The starting design was a 117-residue nanobody that lay against the sulfur carrier protein ThiS from Fastidiosibacteraceae, using its framework as well as all three CDRs. All structures and binding effects described here were computed, not measured.

Target: MSTRLEIIVNGEKQQFNNNTSLQDLIDGLGVQLGYSAVALNKNIISKGKYHQHLLKEGDQVDILTPMQGG

Starting design: EVQLVESGGGLVQPGGSLRLSCAASGGSDSDYIMGWFRQAPGKEREFVAAINEVGGSTAYADSVKGRFTISADNSKNTAYLQMNSLKPEDTAVYYCAKLNSRSRFDWGQGTLVTVSS

Folding the sequences together gives this model.
Amino acid sequence: MSTRLEIIVNGEKQQFNNNTSLQDLIDGLGVQLGYSAVALNKNIISKGKYHQHLLKEGDQVDILTPMQGG
Amino acid sequence: EVQLVESGGGLVQPGGSLRLSCAASGGSDSDYIMGWFRQAPGKEREFVAAINEVGGSTAYADSVKGRFTISADNSKNTAYLQMNSLKPEDTAVYYCAKLNSRSRFDWGQGTLVTVSS
Repeated sequence: MSTRLEIIVNGEKQQFNNNTSLQDLIDGLGVQLGYSAVALNKNIISKGKYHQHLLKEGDQVDILTPMQGG
Repeated sequence: EVQLVESGGGLVQPGGSLRLSCAASGGSDSDYIMGWFRQAPGKEREFVAAINEVGGSTAYADSVKGRFTISADNSKNTAYLQMNSLKPEDTAVYYCAKLNSRSRFDWGQGTLVTVSS
């Protein structure tokens, strides 16, 4: 089934294709330099393991960078 | 609003160690990620380490991996950064941060770490 997923990225809703991995999301956002930590549903995911996590509807992704703030 | 107070900064020689603490108060949220960032003079604030206070998962910037260890004591609502084998390039103001339920960081005031002969 080719449906889109709604993912919360740094507090903002974004749409992705079904079968998008966490690695695909990070690559697509272009936020690669300077970051070294990503959390999926508050669980910190190690570099090199992002591809093991397929995104699901409503997943919350936080890219831990100083530019994220209020 | 959570209040974050860092402590433990100071002057230390290269190769030395320091332990930073960050006490959180005023918030009552669960499952927050706590982290440490640093800002050297003339540079942008950069990520150092983060920990999930409940699950214990951690991450480190490549520049500190193997030398720094983040830990947390949930009973004291406190995070720690053990810094070993310190180098002059580690000189910076170190900021504690807590990621709140709105995916925003709340920041501490910072504690200065100077690594110099």

Numbering runs sequentially along each chain, without an antibody scheme. The binder's Ile33, Asn52 and Ser57 gathered around target Lys42 and Ile44, while CDR3 reached target Asn10, Asp62 and Leu64. In the framework, Phe37, Arg45 and Trp107 surrounded target Pro66, Phe47 covered target Ser36 and Ala37, and the binder's own Asp62 paired with target Lys47.

The first candidate was D31E/I33W/S103N. Asp31 had grazed target Lys42, Ile33 had rested on Lys42 and Ile44, and Ser103 had hydrogen-bonded to target Gln60 and Asp62. Predicted affinity decreased sharply, and no reliable pose emerged. Tryptophan may have been too bulky at 33, though its effect was not isolated.

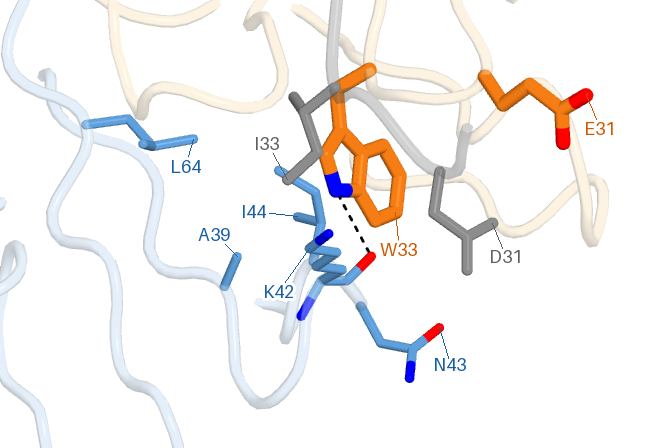
I33W and D31E near target Lys42 and Ile44, with old side chains gray, new ones orange and target residues blue. Throughout, dashed lines are the polar contacts of just the one model drawn; the description keeps to bonds found in a majority of the models.

In N52W/S101W/R104Q, Asn52 had bonded to the backbone of target Lys42, Ser101 had no steady partner, and Arg104 had leaned on target Gly69. Computed binding went down. Trp52 reached target Ala39, Lys42 and Asp62, but the pose shifted and Phe37 left target Thr65 and Pro66, probably a poor exchange.

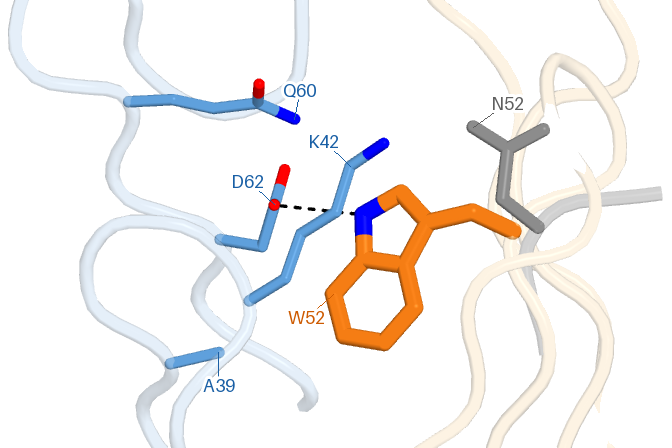
N52W near target Ala39, Lys42 and Asp62, with the old binder laid onto the new pose.

D31E/S103R revisited Asp31, beside target Lys42, and Ser103, bonded to target Gln60 and Asp62. This candidate was less likely to bind, by the model. Glu31 and Arg103 formed salt bridges with target Lys42 and Asp62 respectively, while Leu99 lost its hold on that aspartate. The contacts do not readily explain the decline.

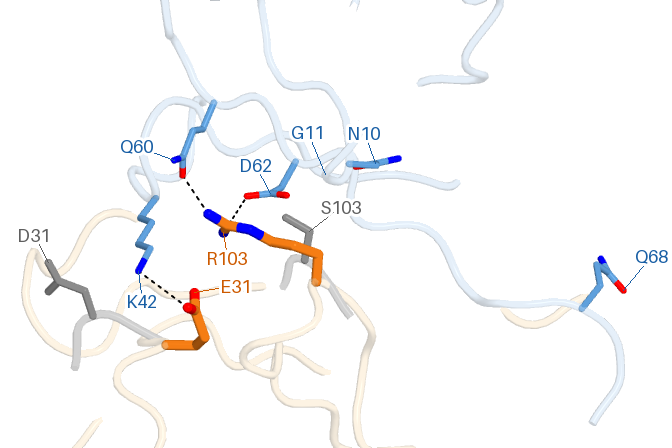
S103R and D31E near target Lys42, Gln60 and Asp62.

G55D/F105L changed a glycine with no steady contact and a phenylalanine lying on target Leu64. Predicted affinity increased, and this became the working design. Asp55 hydrogen-bonded to target Asn43, Phe37 joined Leu105 on target Leu64, and Asn52 settled against target Ile44. The new bond, closer seating around a smaller side chain, or both may have helped.

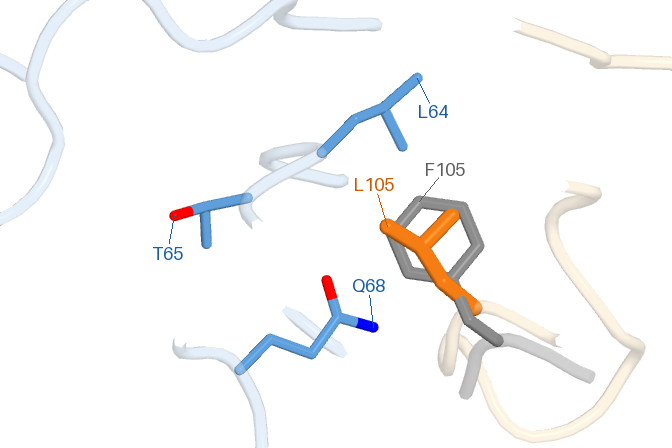
F105L beside target Leu64, Thr65 and Gln68.

Next came I51L/R104H/L105I. Ile51 had brushed target Ile44, Arg104 had skimmed target Asn10, Gln68 and Gly69, and Leu105 had sat on target Leu64. Computed binding fell steeply, leaving no trustworthy pose. Isoleucine branches nearer the backbone and might fit poorly at 105, but either other edit could be responsible.

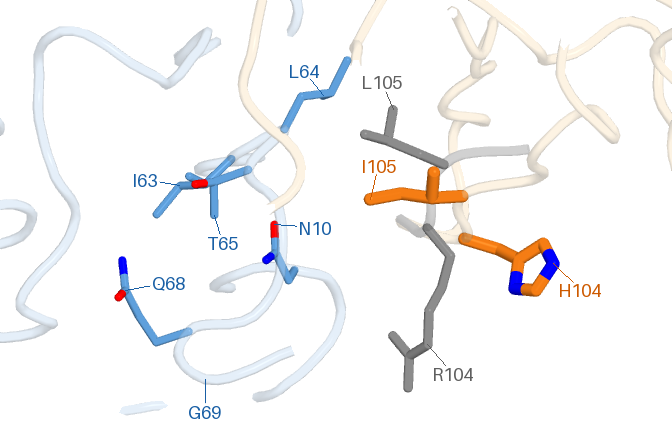
L105I and R104H near target Asn10, Leu64 and Gln68.

I33W/N52I replaced two residues that both touched target Lys42 and Ile44, with Asn52 bonding to the lysine's backbone. The model rated it far less likely to bind and could not place it confidently. Isoleucine has no side-chain group to make that bond, and tryptophan may again have crowded the site.

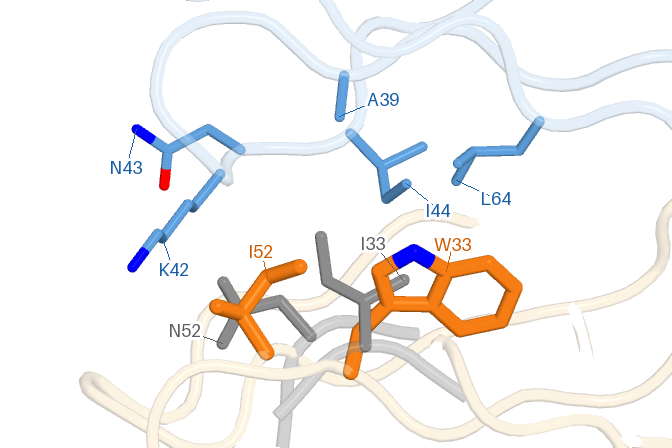
I33W and N52I near target Lys42, Asn43 and Ile44.

Before Y32P/T58I, Tyr32 had no steady target contact and Thr58 made a backbone hydrogen bond to target Ser46. Computed binding went up, and both edits were kept. Pro32 found no stable partner, Ile58 only grazed target Ile44 and Ser46, Ser57 gained target Asn43, and Ser103 lost its bond to target Asp62. These contacts explain little, although proline may have stiffened CDR1 usefully.

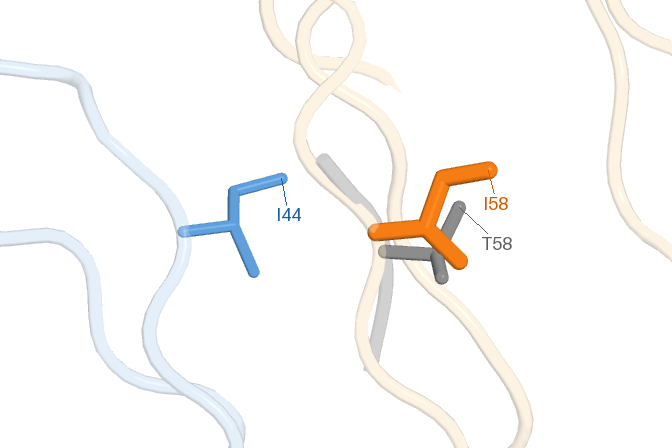
T58I beside target Ile44.

D31E/E53R/S103R was made when Asp31 formed a salt bridge with target Lys42, Glu53 had no steady contact, and Ser103 rested on target Asn10. Predicted affinity increased, giving a new working design. Glu31 kept the bridge and Pro32 now met the same lysine. Arg103 lay across target Asn10 and Gly11 and paired with target Asp62, despite the nearby positive charge of Lys42.

Without E53R, the other two edits had lowered computed binding in the starting design. Arg53 made no steady contact, so the difference may reflect its longer-range charge or the edits accepted in between.

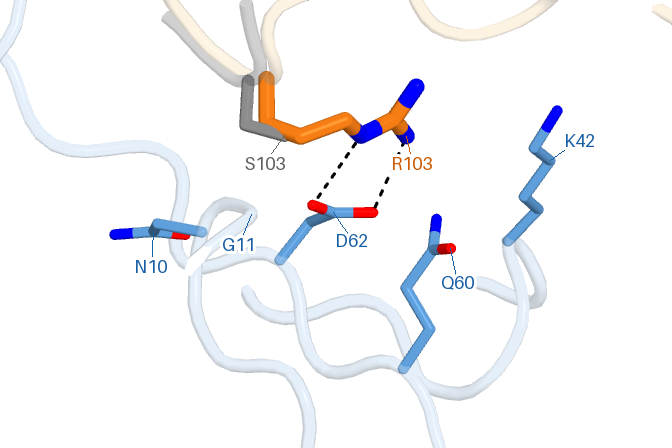
S103R among target Asn10, Gly11, Lys42 and Asp62.

P32Q/I33N/I51L altered Pro32 on target Lys42, Ile33 on target Lys42 and Ile44, and Ile51 at the edge of that isoleucine. Computed binding dropped heavily, with no dependable pose. A polar asparagine probably suited this nonpolar contact badly, though losing the proline or changing Ile51 could also have mattered.

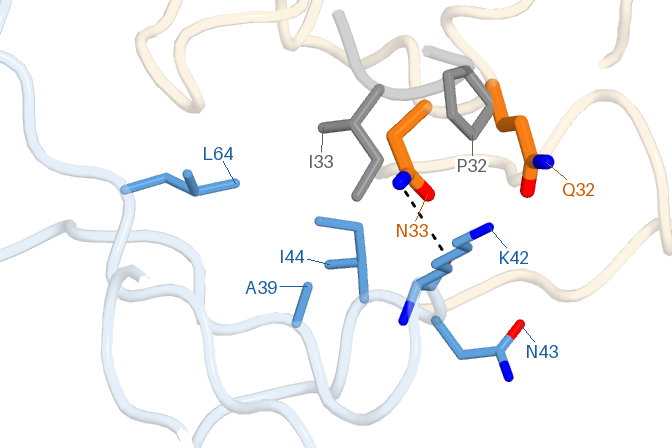
I33N and P32Q near target Lys42 and Ile44.

I33Y/I58L took the same Ile33 together with Ile58, which lightly touched target Ile44 and Ser46. The decrease in predicted affinity was large. Tyr33 reached additionally to target Ala39, Asp62 and Leu64 and bonded to the aspartate, but Glu31 lost its salt bridge and Leu99 left target Asp62. The ring may have displaced useful neighbours, although Leu58, with unchanged contacts, cannot be cleared.

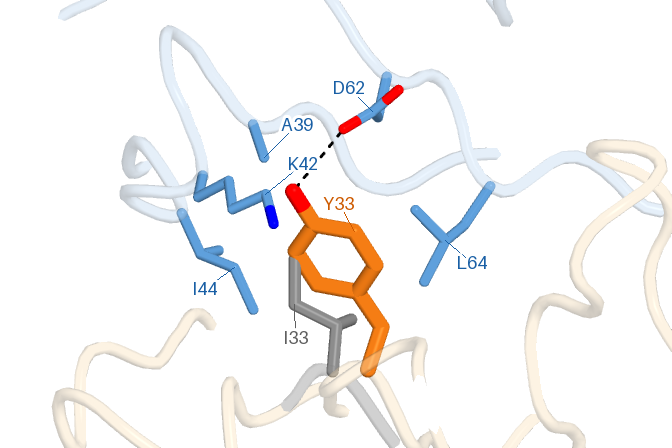
I33Y among target Ala39, Lys42, Ile44, Asp62 and Leu64.

In P32Q/S57L/L99R, Pro32 had touched target Lys42, Ser57 had bonded to the backbone of target Ile44, and Leu99 had lain against target Asp62. It was much less likely to bind, by the model, and its placement was uncertain. Removing the serine hydroxyl and crowding another arginine into CDR3 are both plausible causes.

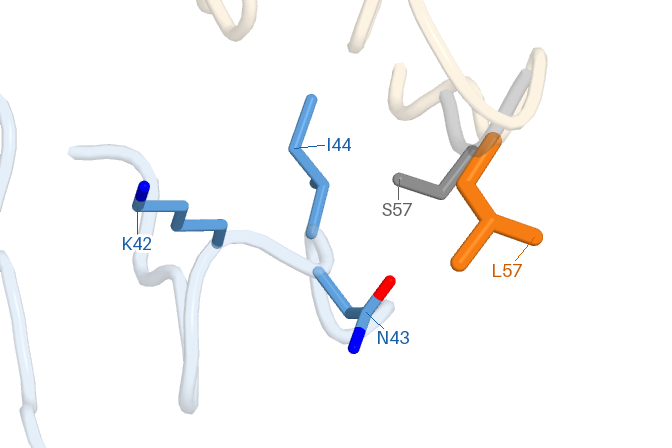
S57L near target Lys42, Asn43 and Ile44.

D55S/L105D exchanged the aspartate bonded to target Asn43 and the leucine on target Leu64. Computed binding went far down. Ser55 only brushed target Lys42 and Asn43, Asp105 had no steady partner, and the pose shifted, with Asn52 and Ser57 losing their packing against target Ile44. A carboxylate was probably unwelcome beside the target's leucine.

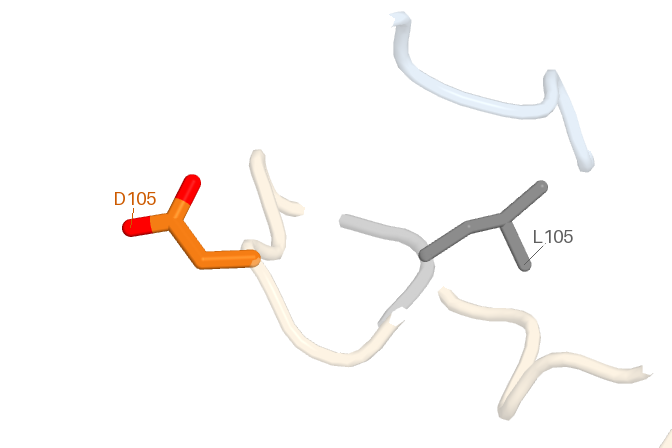
L105D, with the old binder laid onto the new pose and no target residue close enough to draw.

A50S/I58L involved light contacts only, Ala50 with target Ala37, Ile44 and Leu64, and Ile58 with target Ile44 and Ser46. Predicted affinity decreased greatly. Ser50 pressed against target Ile44, while Leu58 had no lasting contact. Such small changes hardly explain the loss, though burying a hydroxyl can be costly and I58L had now featured in two steep declines.

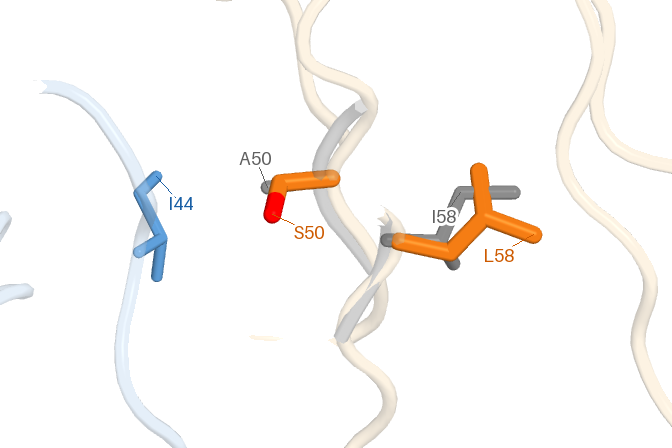
A50S and I58L near target Ile44, with the old binder laid onto the new pose.

For A59F/L99W/R103H, Ala59 had skimmed target Ile44 to Ser46, Leu99 had met target Asp62, and Arg103 had formed a salt bridge there. Computed binding plunged, and no convincing pose remained. Two large rings may have overfilled the interface, and the mostly neutral histidine would replace arginine's charge poorly.

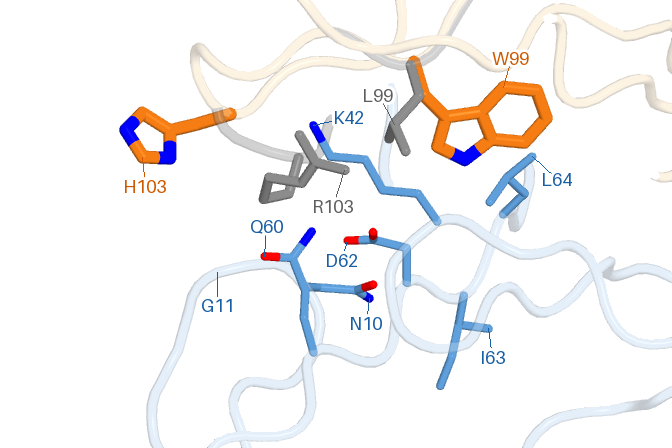
R103H and L99W near target Asn10, Asp62 and Leu64, with the variant laid onto the earlier design's pose.

I33M/L99V changed the isoleucine on target Lys42 and Ile44 and the leucine on target Asp62. By the model, binding became far less likely. Met33 touched target Ala39 and Ile44 but no longer Lys42, Val99 moved to target Leu64, and Phe37 lost that leucine. Shape apparently mattered here as well as hydrophobicity.

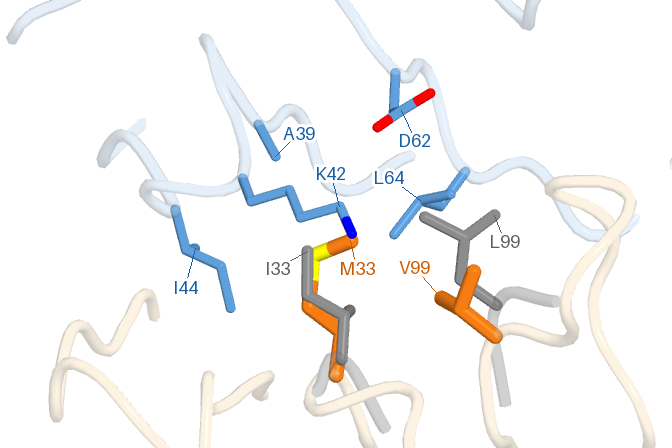
I33M and L99V near target Ala39, Ile44, Asp62 and Leu64.

With I58G/L105Y, the outgoing Ile58 had grazed target Ile44 and Ser46, and Leu105 had covered target Leu64. Predicted affinity decreased. Tyr105 bonded to the backbone of target Thr65 and lay on Gln68, but Phe37 came off target Leu64 and Trp107 off target Pro66. The new bond probably did not repay the lost packing, and glycine may have loosened CDR2.

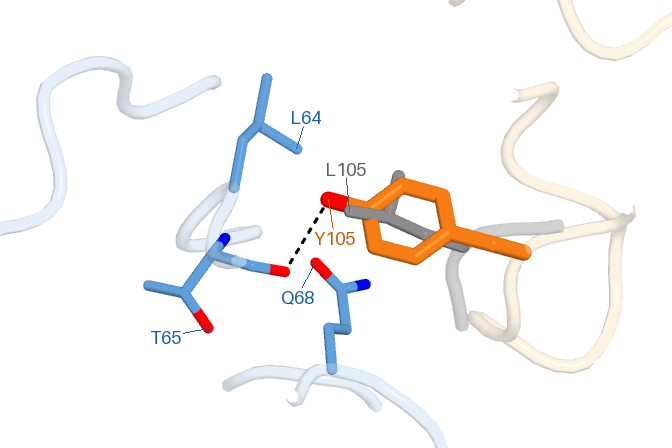
L105Y beside target Leu64, Thr65 and Gln68.

I33L/S57V/R103H edited Ile33 on target Lys42 and Ile44, Ser57 bonded to the latter's backbone, and Arg103 paired with target Asp62. Computed binding went down sharply. Leu33 kept only target Ile44, Val57 lost the backbone bond and met target Asn43, and His103 hydrogen-bonded to target Gln60 and Asp62 without a salt bridge. Framework contacts also rearranged, so several losses may have combined.

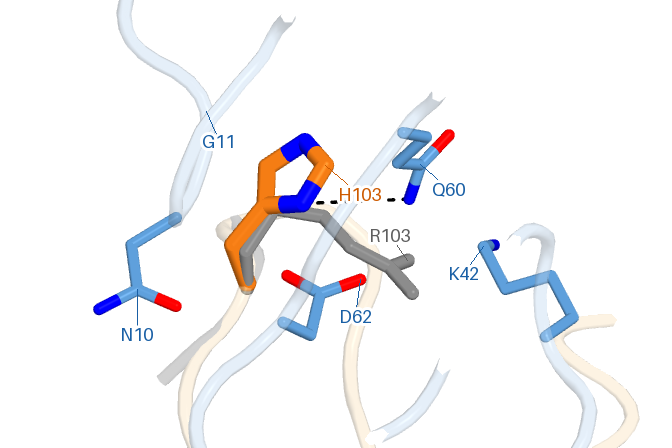
R103H among target Asn10, Gly11, Gln60 and Asp62.

I33V/R102I shortened the side chain on target Lys42 and Ile44 and replaced an arginine that just reached target Asn10. The candidate was less likely to bind, by the model. Val33 retained only target Ile44, Asn52 slipped off that residue, and Ile102 made no steady contact. Valine may have been too short to fill the space.

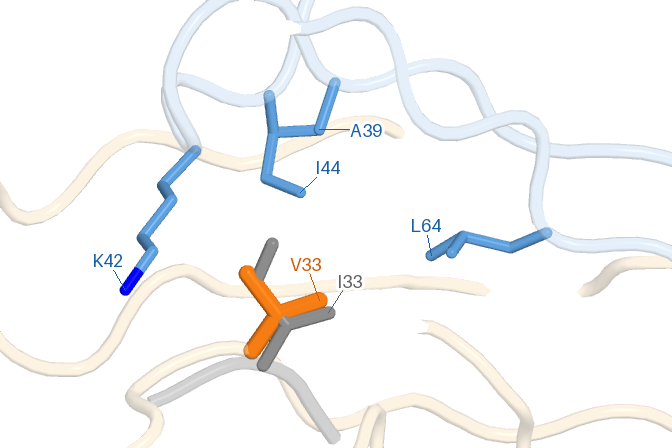
I33V near target Ala39, Lys42 and Ile44.

In D55Y/L105M, Asp55 had bonded to target Asn43 and Leu105 had rested on target Leu64. Predicted affinity went down. Met105 kept that contact and added a backbone bond to target Gln68, while Tyr55 lay on target Lys42 and Pro32 lost it. Giving up the bond to Asn43 may have outweighed the gains.

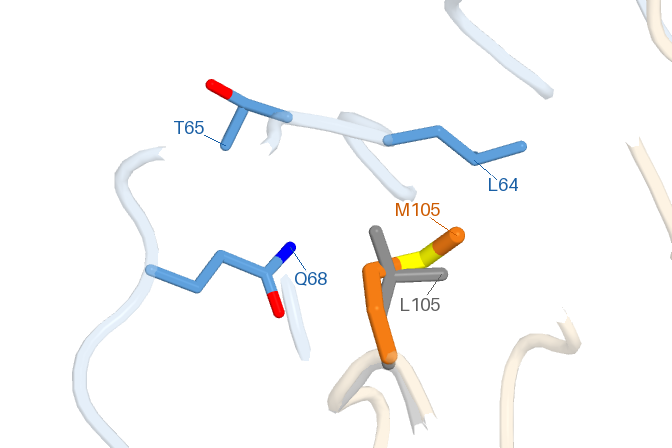
L105M beside target Leu64, Thr65 and Gln68.

The best design overall carried D31E/Y32P/E53R/G55D/T58I/S103R/F105L. By the model it was far more likely to bind than the start, and its interface was predicted with confidence.

Final design: EVQLVESGGGLVQPGGSLRLSCAASGGSDSEPIMGWFRQAPGKEREFVAAINRVDGSIAYADSVKGRFTISADNSKNTAYLQMNSLKPEDTAVYYCAKLNSRRRLDWGQGTLVTVSS

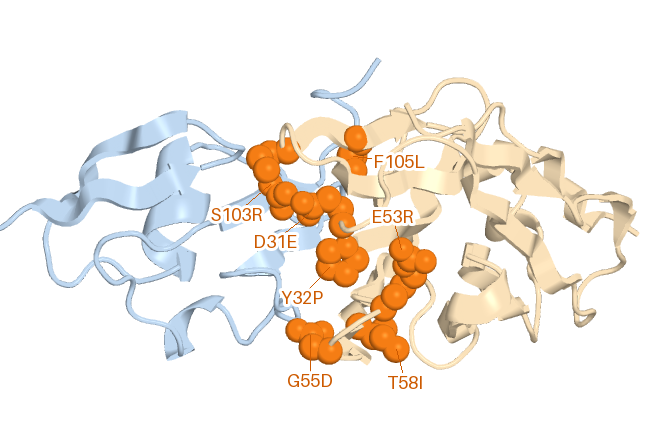
The final complex, with the target pale blue, the binder pale orange and side chains that differ from the start as orange spheres.

For this target, the predictions favor closely fitting nonpolar side chains with polar partners around them. On the binder, that means isoleucine at 33 against target Lys42 and Ile44, leucine at 105 on target Leu64, and leucine at 99 beside target Asp62. The framework shares the load, with Phe37, Arg45 and Trp107 around target Pro66, Phe47 across target Tyr35 to Ala37, and binder Asp62 paired with target Lys47.

The favored polar set has Asn52 and Ser57 bonding to the target backbone, Asp55 bonding to target Asn43, an acid at 31 beside Pro32 facing target Lys42, and, in this background, arginine at 103 facing target Asp62. Because edits always came in groups, each individual preference is an inference. With that caution, the predictions argue against replacing Ile33, putting a charge at 105, forcing large rings into positions 52 or 99, and gaining new contacts at the expense of the framework's packing.